# Swapping side chains on a minibinder for a demethylmenaquinone methyltransferase

The target was demethylmenaquinone methyltransferase / 2-methoxy-6-polyprenyl-1,4-benzoquinol methylase from Prolixibacteraceae.

Target sequence: MVESGIFYSTVIDPVLAGMRKRIARQINPGEKVLDVACGTGAQVFEMAKTAREVVGADLSESMYKKALKTLKKKKPGNVSFCLCDATEKLKFNNKEFDVATMSLALHQFPPEMHETILSEMKRVARKIIIIDYAFPLPKNITGTGSKVAEFFAGREHHRNFKRYMRLGGLPALLAANNLRIKNQVFFAQGAFHLVECTA

Starting minibinder: MSKKEKKIKKLEADLKELKEMKKEDVEDMEEEYKKYKEKRKKLKSKKEKEKLDEEYNQSLSLRNFMIAKYDKEIEETKEEIKKLKQ

A model of the two together, with the target as the first chain:
């Protein structure tokens, strides 16, 4: 994730911290959770406070190494990481997880990969929880800030973000993949939403 | 098609995409201005109007920043195409 220093520290960081807690509140004790595109594992560690077990999956070797470094330092007994590509078949059994989560990642993938990612999350988990940019983005400072942040994230990230929005965002993608929304909550003045869905 | 021709074709597609994205964001700026004016007209308090003005001006500043970057990337892409066609 790319940022400009002042904008990231004053706008993005507080929103990211709130997102992690919002997803974690959806996790019940006793549940096994997969976090897809987990990055350095911040979300994984937050959910591990409640869940029975949390697995973080990411395709980036550099993110994986950073996640393992944090794991070695924190030593939670119920966390593991997988260097796994969610745009291909994951090495997990059908319905192995109670919940699969993904935060601020789906809009970054080329649209050609959306179906595979969602299909694999649907295969391996009973319930899916996604946080991403809301559709449409609100006409306010947080909506504008989100566009600016994604613009400066780089041309490919910005292209994928624009294509995500042109397709109708998460609501359109879930409908196209036969995922039913059970709950939806908007936050950060409408710039983001948390969506719980099932097949 | 040669490697040079394939690169030119890709850059021309990129240029078209950049221009369309800029157009969309400029249209969003115009819509935001219209909504700002409408909301401001309905407010009765000077303090509320000043707060709305500050929020709008911050958004405008960020959007102007983005537009300037679009213009720079569009010009750079045009120059790269020109050099390849020489």

All structures and binding changes here were predicted by a computational model, not measured.

## Trial 1: Asp28→Arg

Asp28, on the binder's first helix, formed salt bridges with the target's Lys139 and Lys147. Swapping it for arginine was predicted to destabilize the complex, so the starting design remained the baseline.

The variant could not be placed reliably on the target. A likely reason is that reversing the charge turned attraction to the lysines into repulsion.

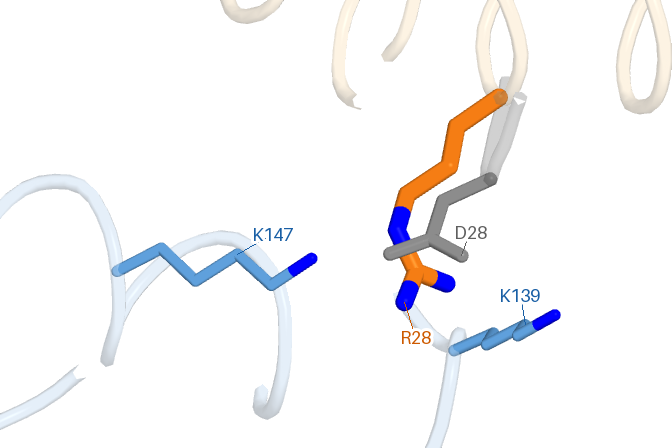
Asp28→Arg, with the old side chain in gray, the new one in orange, and target residues Lys139 and Lys147 in blue. Dashes in these pictures mark polar contacts in a single prediction; only those that persist from model to model count as bonds in the text.

## Trial 2: Asp25→Glu

The binder's Asp25 paired with the target's Lys162, and glutamate offered the same charge on a side chain one carbon longer. Predicted affinity fell, and the swap was dropped.

No dependable bound structure emerged. Since the charge was unchanged, this position may have little room for extra length.

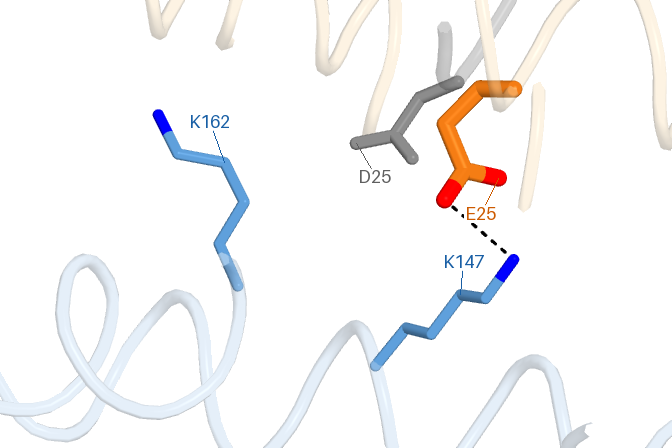
Asp25→Glu beside the target's Lys147 and Lys162.

## Trial 3: Glu31→Asp

This swap shortened the binder's Glu31, which made a salt bridge to the target's Lys139. Predicted affinity stayed about level, and the baseline kept its glutamate.

Asp31 had no consistent partner on the target. The bridge was apparently dispensable, perhaps because the binder's Asp28 also served that lysine.

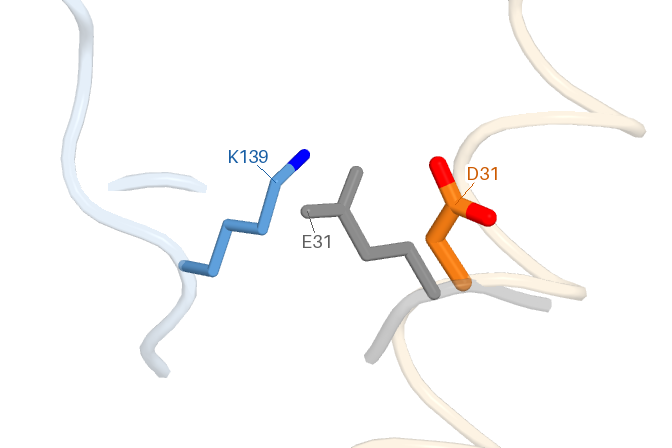
Glu31→Asp with the target's Lys139.

## Trial 4: Glu17→Asp

The same shortening was applied to the binder's Glu17, which lay against the target's Arg159 and paired with its charge. The variant was predicted to bind worse and was set aside.

Its position on the target was uncertain, so its contacts could not be read. Aspartate may have lacked the reach to engage the arginine as glutamate had.

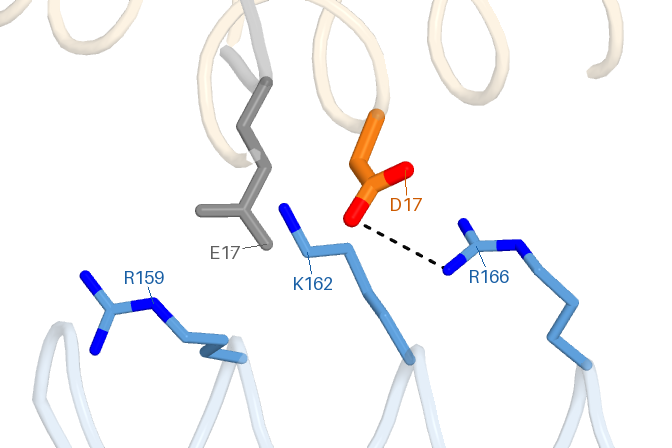
Glu17→Asp near target residues Arg159, Lys162 and Arg166.

## Trial 5: Asp28→Asn

Asparagine has roughly the shape of aspartate without its charge. Here it replaced the binder's Asp28, partner to the target's Lys139 and Lys147. The swap was expected to reduce affinity, and Asp28 stayed.

The modelled complex was too uncertain to interpret. Still, with both a neutral and a positive replacement faring worse, the negative charge itself probably mattered.

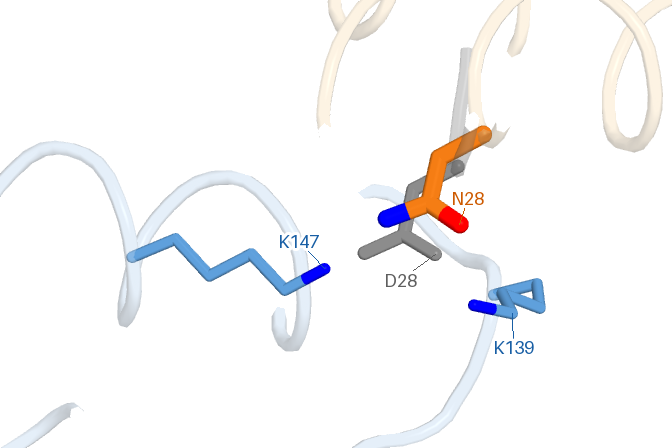
Asp28→Asn laid onto the earlier design's pose, with the target's Lys139 and Lys147.

## Trial 6: Met66→Val

On the binder's second helix, Met66 rested against the target's Phe151. With valine in its place, predicted affinity fell, leaving the baseline unchanged.

The prediction settled on no trustworthy arrangement. Valine is also hydrophobic, but it is shorter and branches near the backbone, so it may have missed the ring or suited the helix less well.

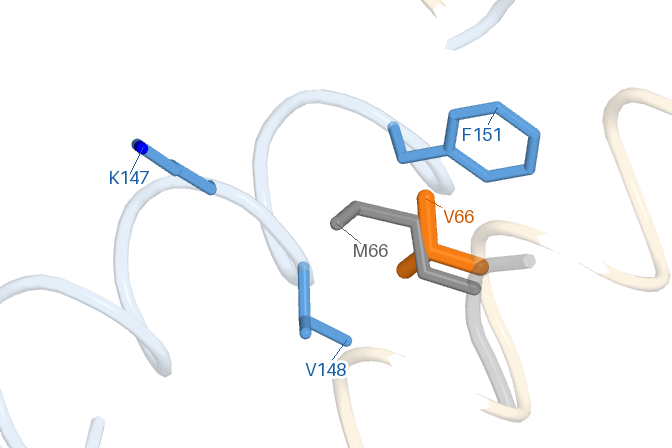
Met66→Val alongside the target's Lys147, Val148 and Phe151.

## Trial 7: Glu24→Gln

The binder's Glu24 bridged to the target's Lys162 and Arg166. Glutamine, of similar length but neutral, was predicted to destabilize the complex and was not kept.

How this variant would sit on the target was unclear. An amide can form hydrogen bonds but not salt bridges, which suggests that lost charge attraction was the cost.

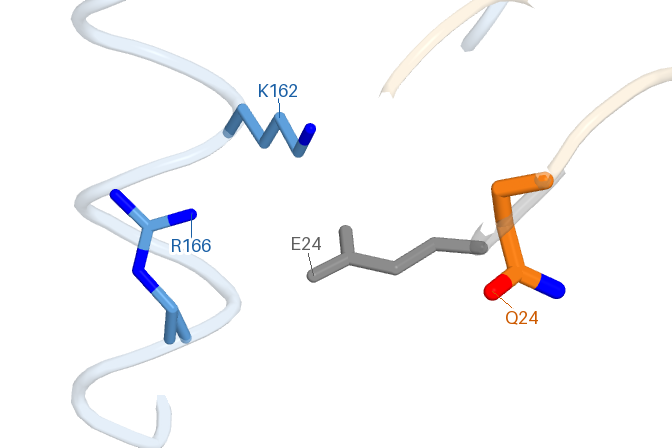
Glu24→Gln with target residues Lys162 and Arg166.

## Trial 8: Tyr70→Lys

Lysine replaced the binder's Tyr70, whose ring nestled against the target's Phe151 and His158. This design was predicted to bind worse, so the tyrosine remained.

There was no reliable structure to inspect. Plausibly, a flexible, positively charged chain was a poor substitute for a broad ring on a surface already rich in lysine and arginine.

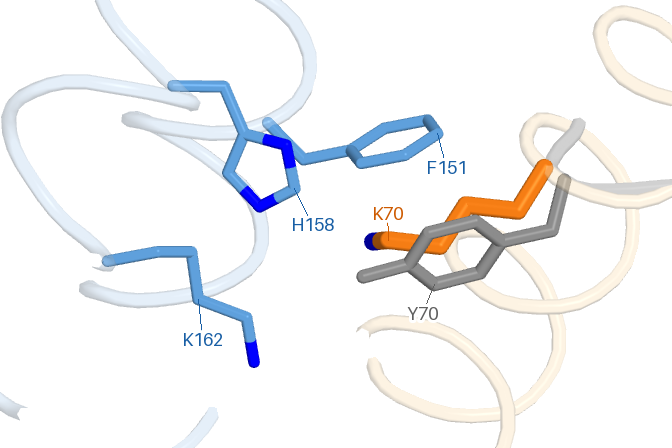
Tyr70→Lys laid onto the earlier design's pose, with the target's Phe151, His158 and Lys162.

## Trial 9: Met21→Phe

Met21, amid the acidic residues of the binder's first helix, leaned on the target's Lys162. When it became phenylalanine, predicted affinity rose sharply, and the variant became the new baseline.

Phe21 contacted the target's Arg159, Lys162 and Arg166. Elsewhere, binder Tyr70 gained a hydrogen bond to target His158, and binder Phe65 met target Met1. Lysine and arginine carry their charges on long hydrocarbon stems, and a rigid ring probably covered these better than methionine had. Attraction between the aromatic face and nearby positive charges may also have helped.

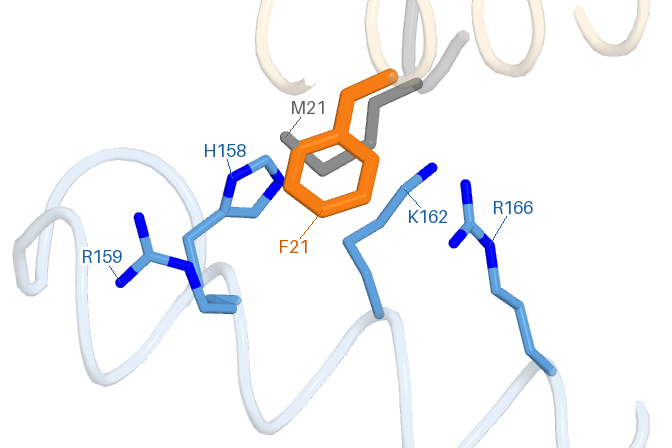
Met21→Phe among the target's His158, Arg159, Lys162 and Arg166.

## Trial 10: Asp25→Tyr

One helical turn from Phe21, tyrosine replaced the binder's Asp25, the salt-bridge partner of the target's Lys162. The swap was expected to reduce affinity greatly and was discarded.

The model found no convincing way to seat this variant. Tyrosine removed the charge and added bulk. Together with the earlier glutamate result, that points to a site suited to a small acid.

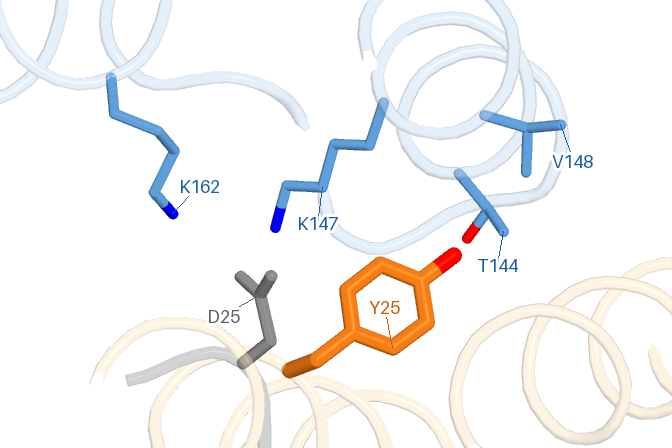
Asp25→Tyr with target residues Thr144, Lys147, Val148 and Lys162.

## Trial 11: Glu73→Arg

Glu73, on the binder's second helix, formed a salt bridge with the target's Arg155. Reversing its charge with arginine was predicted to stabilize the complex, and Arg73 joined Phe21 in the baseline.

The new side chain lay against the target's Phe151. Binder Glu32 gained a hydrogen bond to target Thr144, while binder Phe65 lost touch with target Met1. Arginine's long chain and flat, charged tip suit aromatic rings, and that contact may have been worth more than the original bridge.

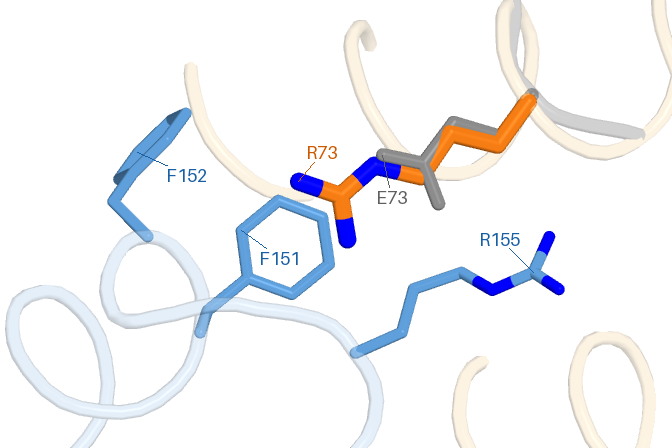
Glu73→Arg beside the target's Phe151, Phe152 and Arg155.

## Trial 12: Lys69→Gly

The binder's Lys69 stretched across the target's Phe151 and Phe152, and glycine removed that side chain altogether. The variant was predicted to bind better, so Gly69 was carried forward.

Gly69 only grazed Phe151. However, binder Arg73 gained a hydrogen bond to that residue's backbone, and binder Phe21 reached target His158. The binder also lost Glu32's hydrogen bond and Ser59's packing with target Thr144, along with Lys35's packing against target Lys139. Removing the lysine may have given Arg73 room and relieved repulsion, though these mixed changes do not settle the cause.

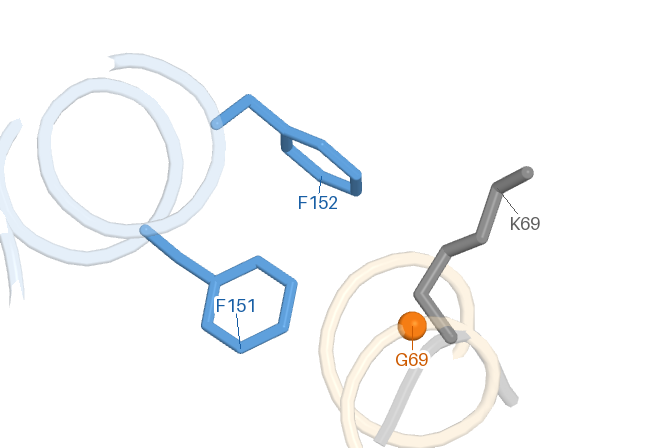
Lys69→Gly with the target's Phe151 and Phe152.

## Trial 13: Leu62→His

In the baseline, the binder's Leu62 sat against the target's Ile141 and Thr144. Histidine here was expected to reduce affinity, and the leucine was retained.

His62 touched the target's Phe7 instead. Binder Glu17 and Asp25 gained salt bridges to target Arg163 and Lys147, respectively, and binder Glu31 came against target Lys139. These additions apparently could not offset putting a polar ring where leucine had fitted a largely hydrophobic patch.

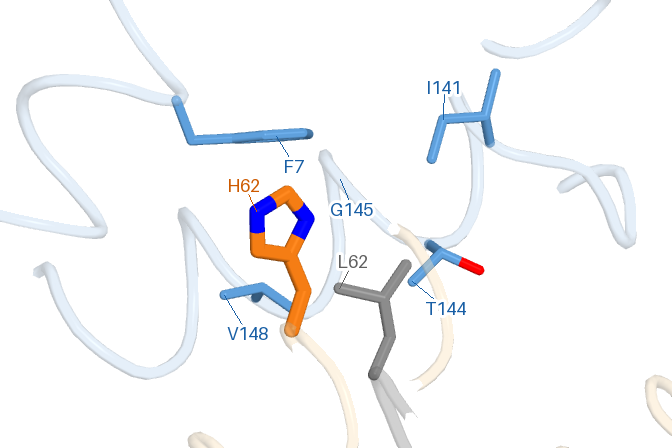
Leu62→His among target residues Phe7, Ile141, Thr144, Gly145 and Val148.

## Trial 14: Tyr70→Leu

By now, the binder's Tyr70 both pressed against the target's Phe151 and His158 and hydrogen-bonded to the histidine. Predicted affinity fell steeply with leucine in its place, and the baseline held.

The bound arrangement was too doubtful to yield contacts. Neither lysine nor leucine had stood in for tyrosine, suggesting that its ring, its hydroxyl or both mattered more than hydrophobicity alone.

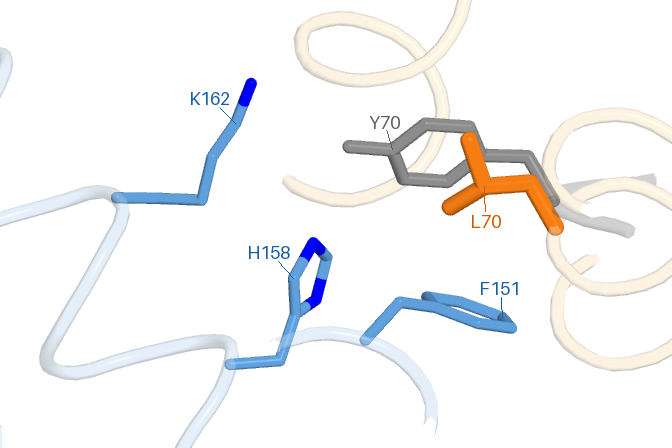
Tyr70→Leu near the target's Phe151, His158 and Lys162.

## Trial 15: Phe21→Met

This swap restored methionine at binder position 21, where phenylalanine contacted the target's His158, Arg159, Lys162 and Arg166. It was predicted to destabilize the complex, so Phe21 stayed.

Met21 still touched His158 and Lys162 but missed the arginines. That supports the idea that the ring's wider coverage was useful, even with Gly69 and Arg73 present.

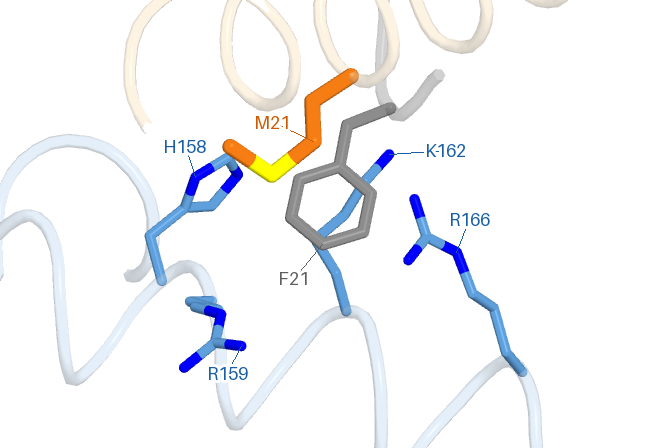
Phe21→Met with target residues His158, Arg159, Lys162 and Arg166.

## Trial 16: Asp14→Tyr

Asp14, on the binder's first helix, made only glancing contact with the target's Arg155. Swapping in tyrosine was expected to enhance affinity, and this design became the baseline.

Tyr14 settled against the target's Arg155 and Arg159. Binder Glu17 and Glu80 gained salt bridges to target Arg163 and Arg155, respectively, and binder Met66 met target Lys147. As at position 21, an aromatic ring probably gave long basic side chains a surface to rest on.

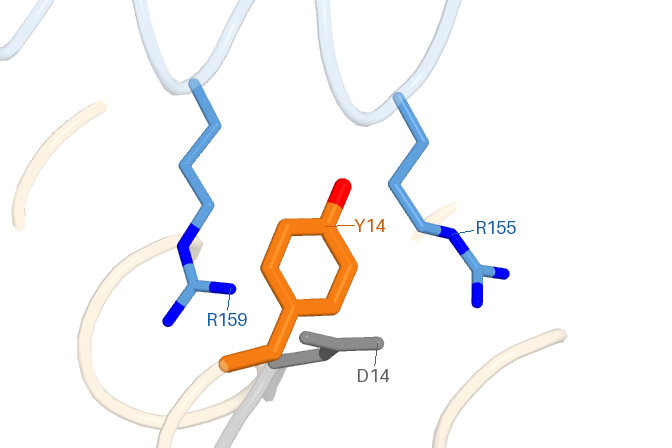
Asp14→Tyr beside the target's Arg155 and Arg159.

## Trial 17: Phe65→Asp

The binder's Phe65 lay against the target's Phe152. Exchanging its ring for a small acid left predicted affinity essentially unchanged, and the baseline kept phenylalanine.

Asp65 still contacted Phe152. That such different side chains performed alike suggests this contact contributed little.

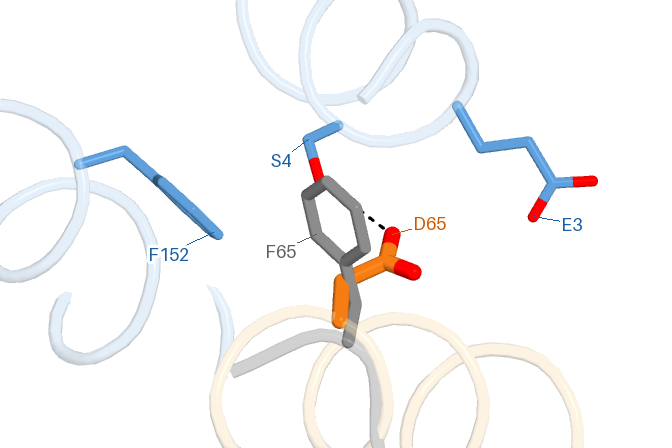
Phe65→Asp with the target's Glu3, Ser4 and Phe152.

## The final design: Asp14→Tyr + Met21→Phe + Lys69→Gly + Glu73→Arg

The best design overall came from trial 16. It was predicted to bind far better than the starting minibinder, and its interface was modelled with confidence.

Final sequence: MSKKEKKIKKLEAYLKELKEFKKEDVEDMEEEYKKYKEKRKKLKSKKEKEKLDEEYNQSLSLRNFMIAGYDKRIEETKEEIKKLKQ

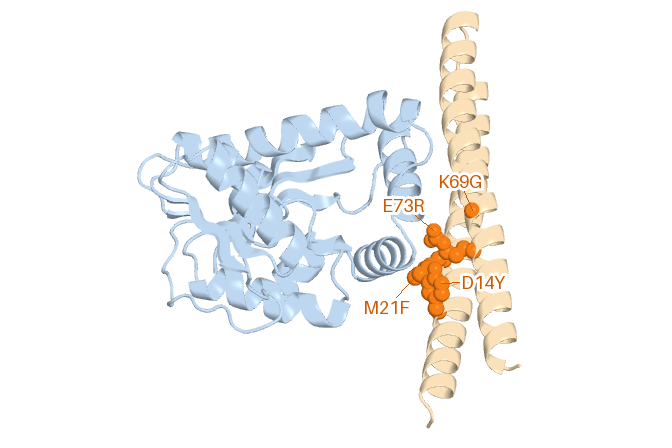
The whole final complex, with the target in pale blue, the binder in pale orange, and side chains that differ from the start as orange spheres.

## What this target wants from a binder

Along the binder's first helix, the predictions favored aromatic rings set among acids. Phe21, the largest predicted gain, and Tyr14 together covered the target's Arg155, His158, Arg159, Lys162 and Arg166. The acids paired with target lysines and arginines, and the details appeared to matter: glutamate's reach at 17, aspartate's compactness at 25, and negative charge at 24 and 28.

On the second helix, the predictions favored close packing. Binder Leu62 suited the target's Phe7, Ile141 and Thr144, while the long, flexible Met66 and aromatic Tyr70 gathered around target Phe151. Arginine was preferred to glutamate at binder position 73 and, with it in place, glycine to lysine at 69. Positions 31 and 65 tolerated the swaps tried.

The predictions argued against neutralizing, reversing or resizing the key acids, and against histidine at 62, valine at 66, or giving up the rings at 21 and 70. Nor were rings favored everywhere: they helped in place of a marginal acid or a less extensive hydrophobic contact, but not in place of the salt-bridging Asp25.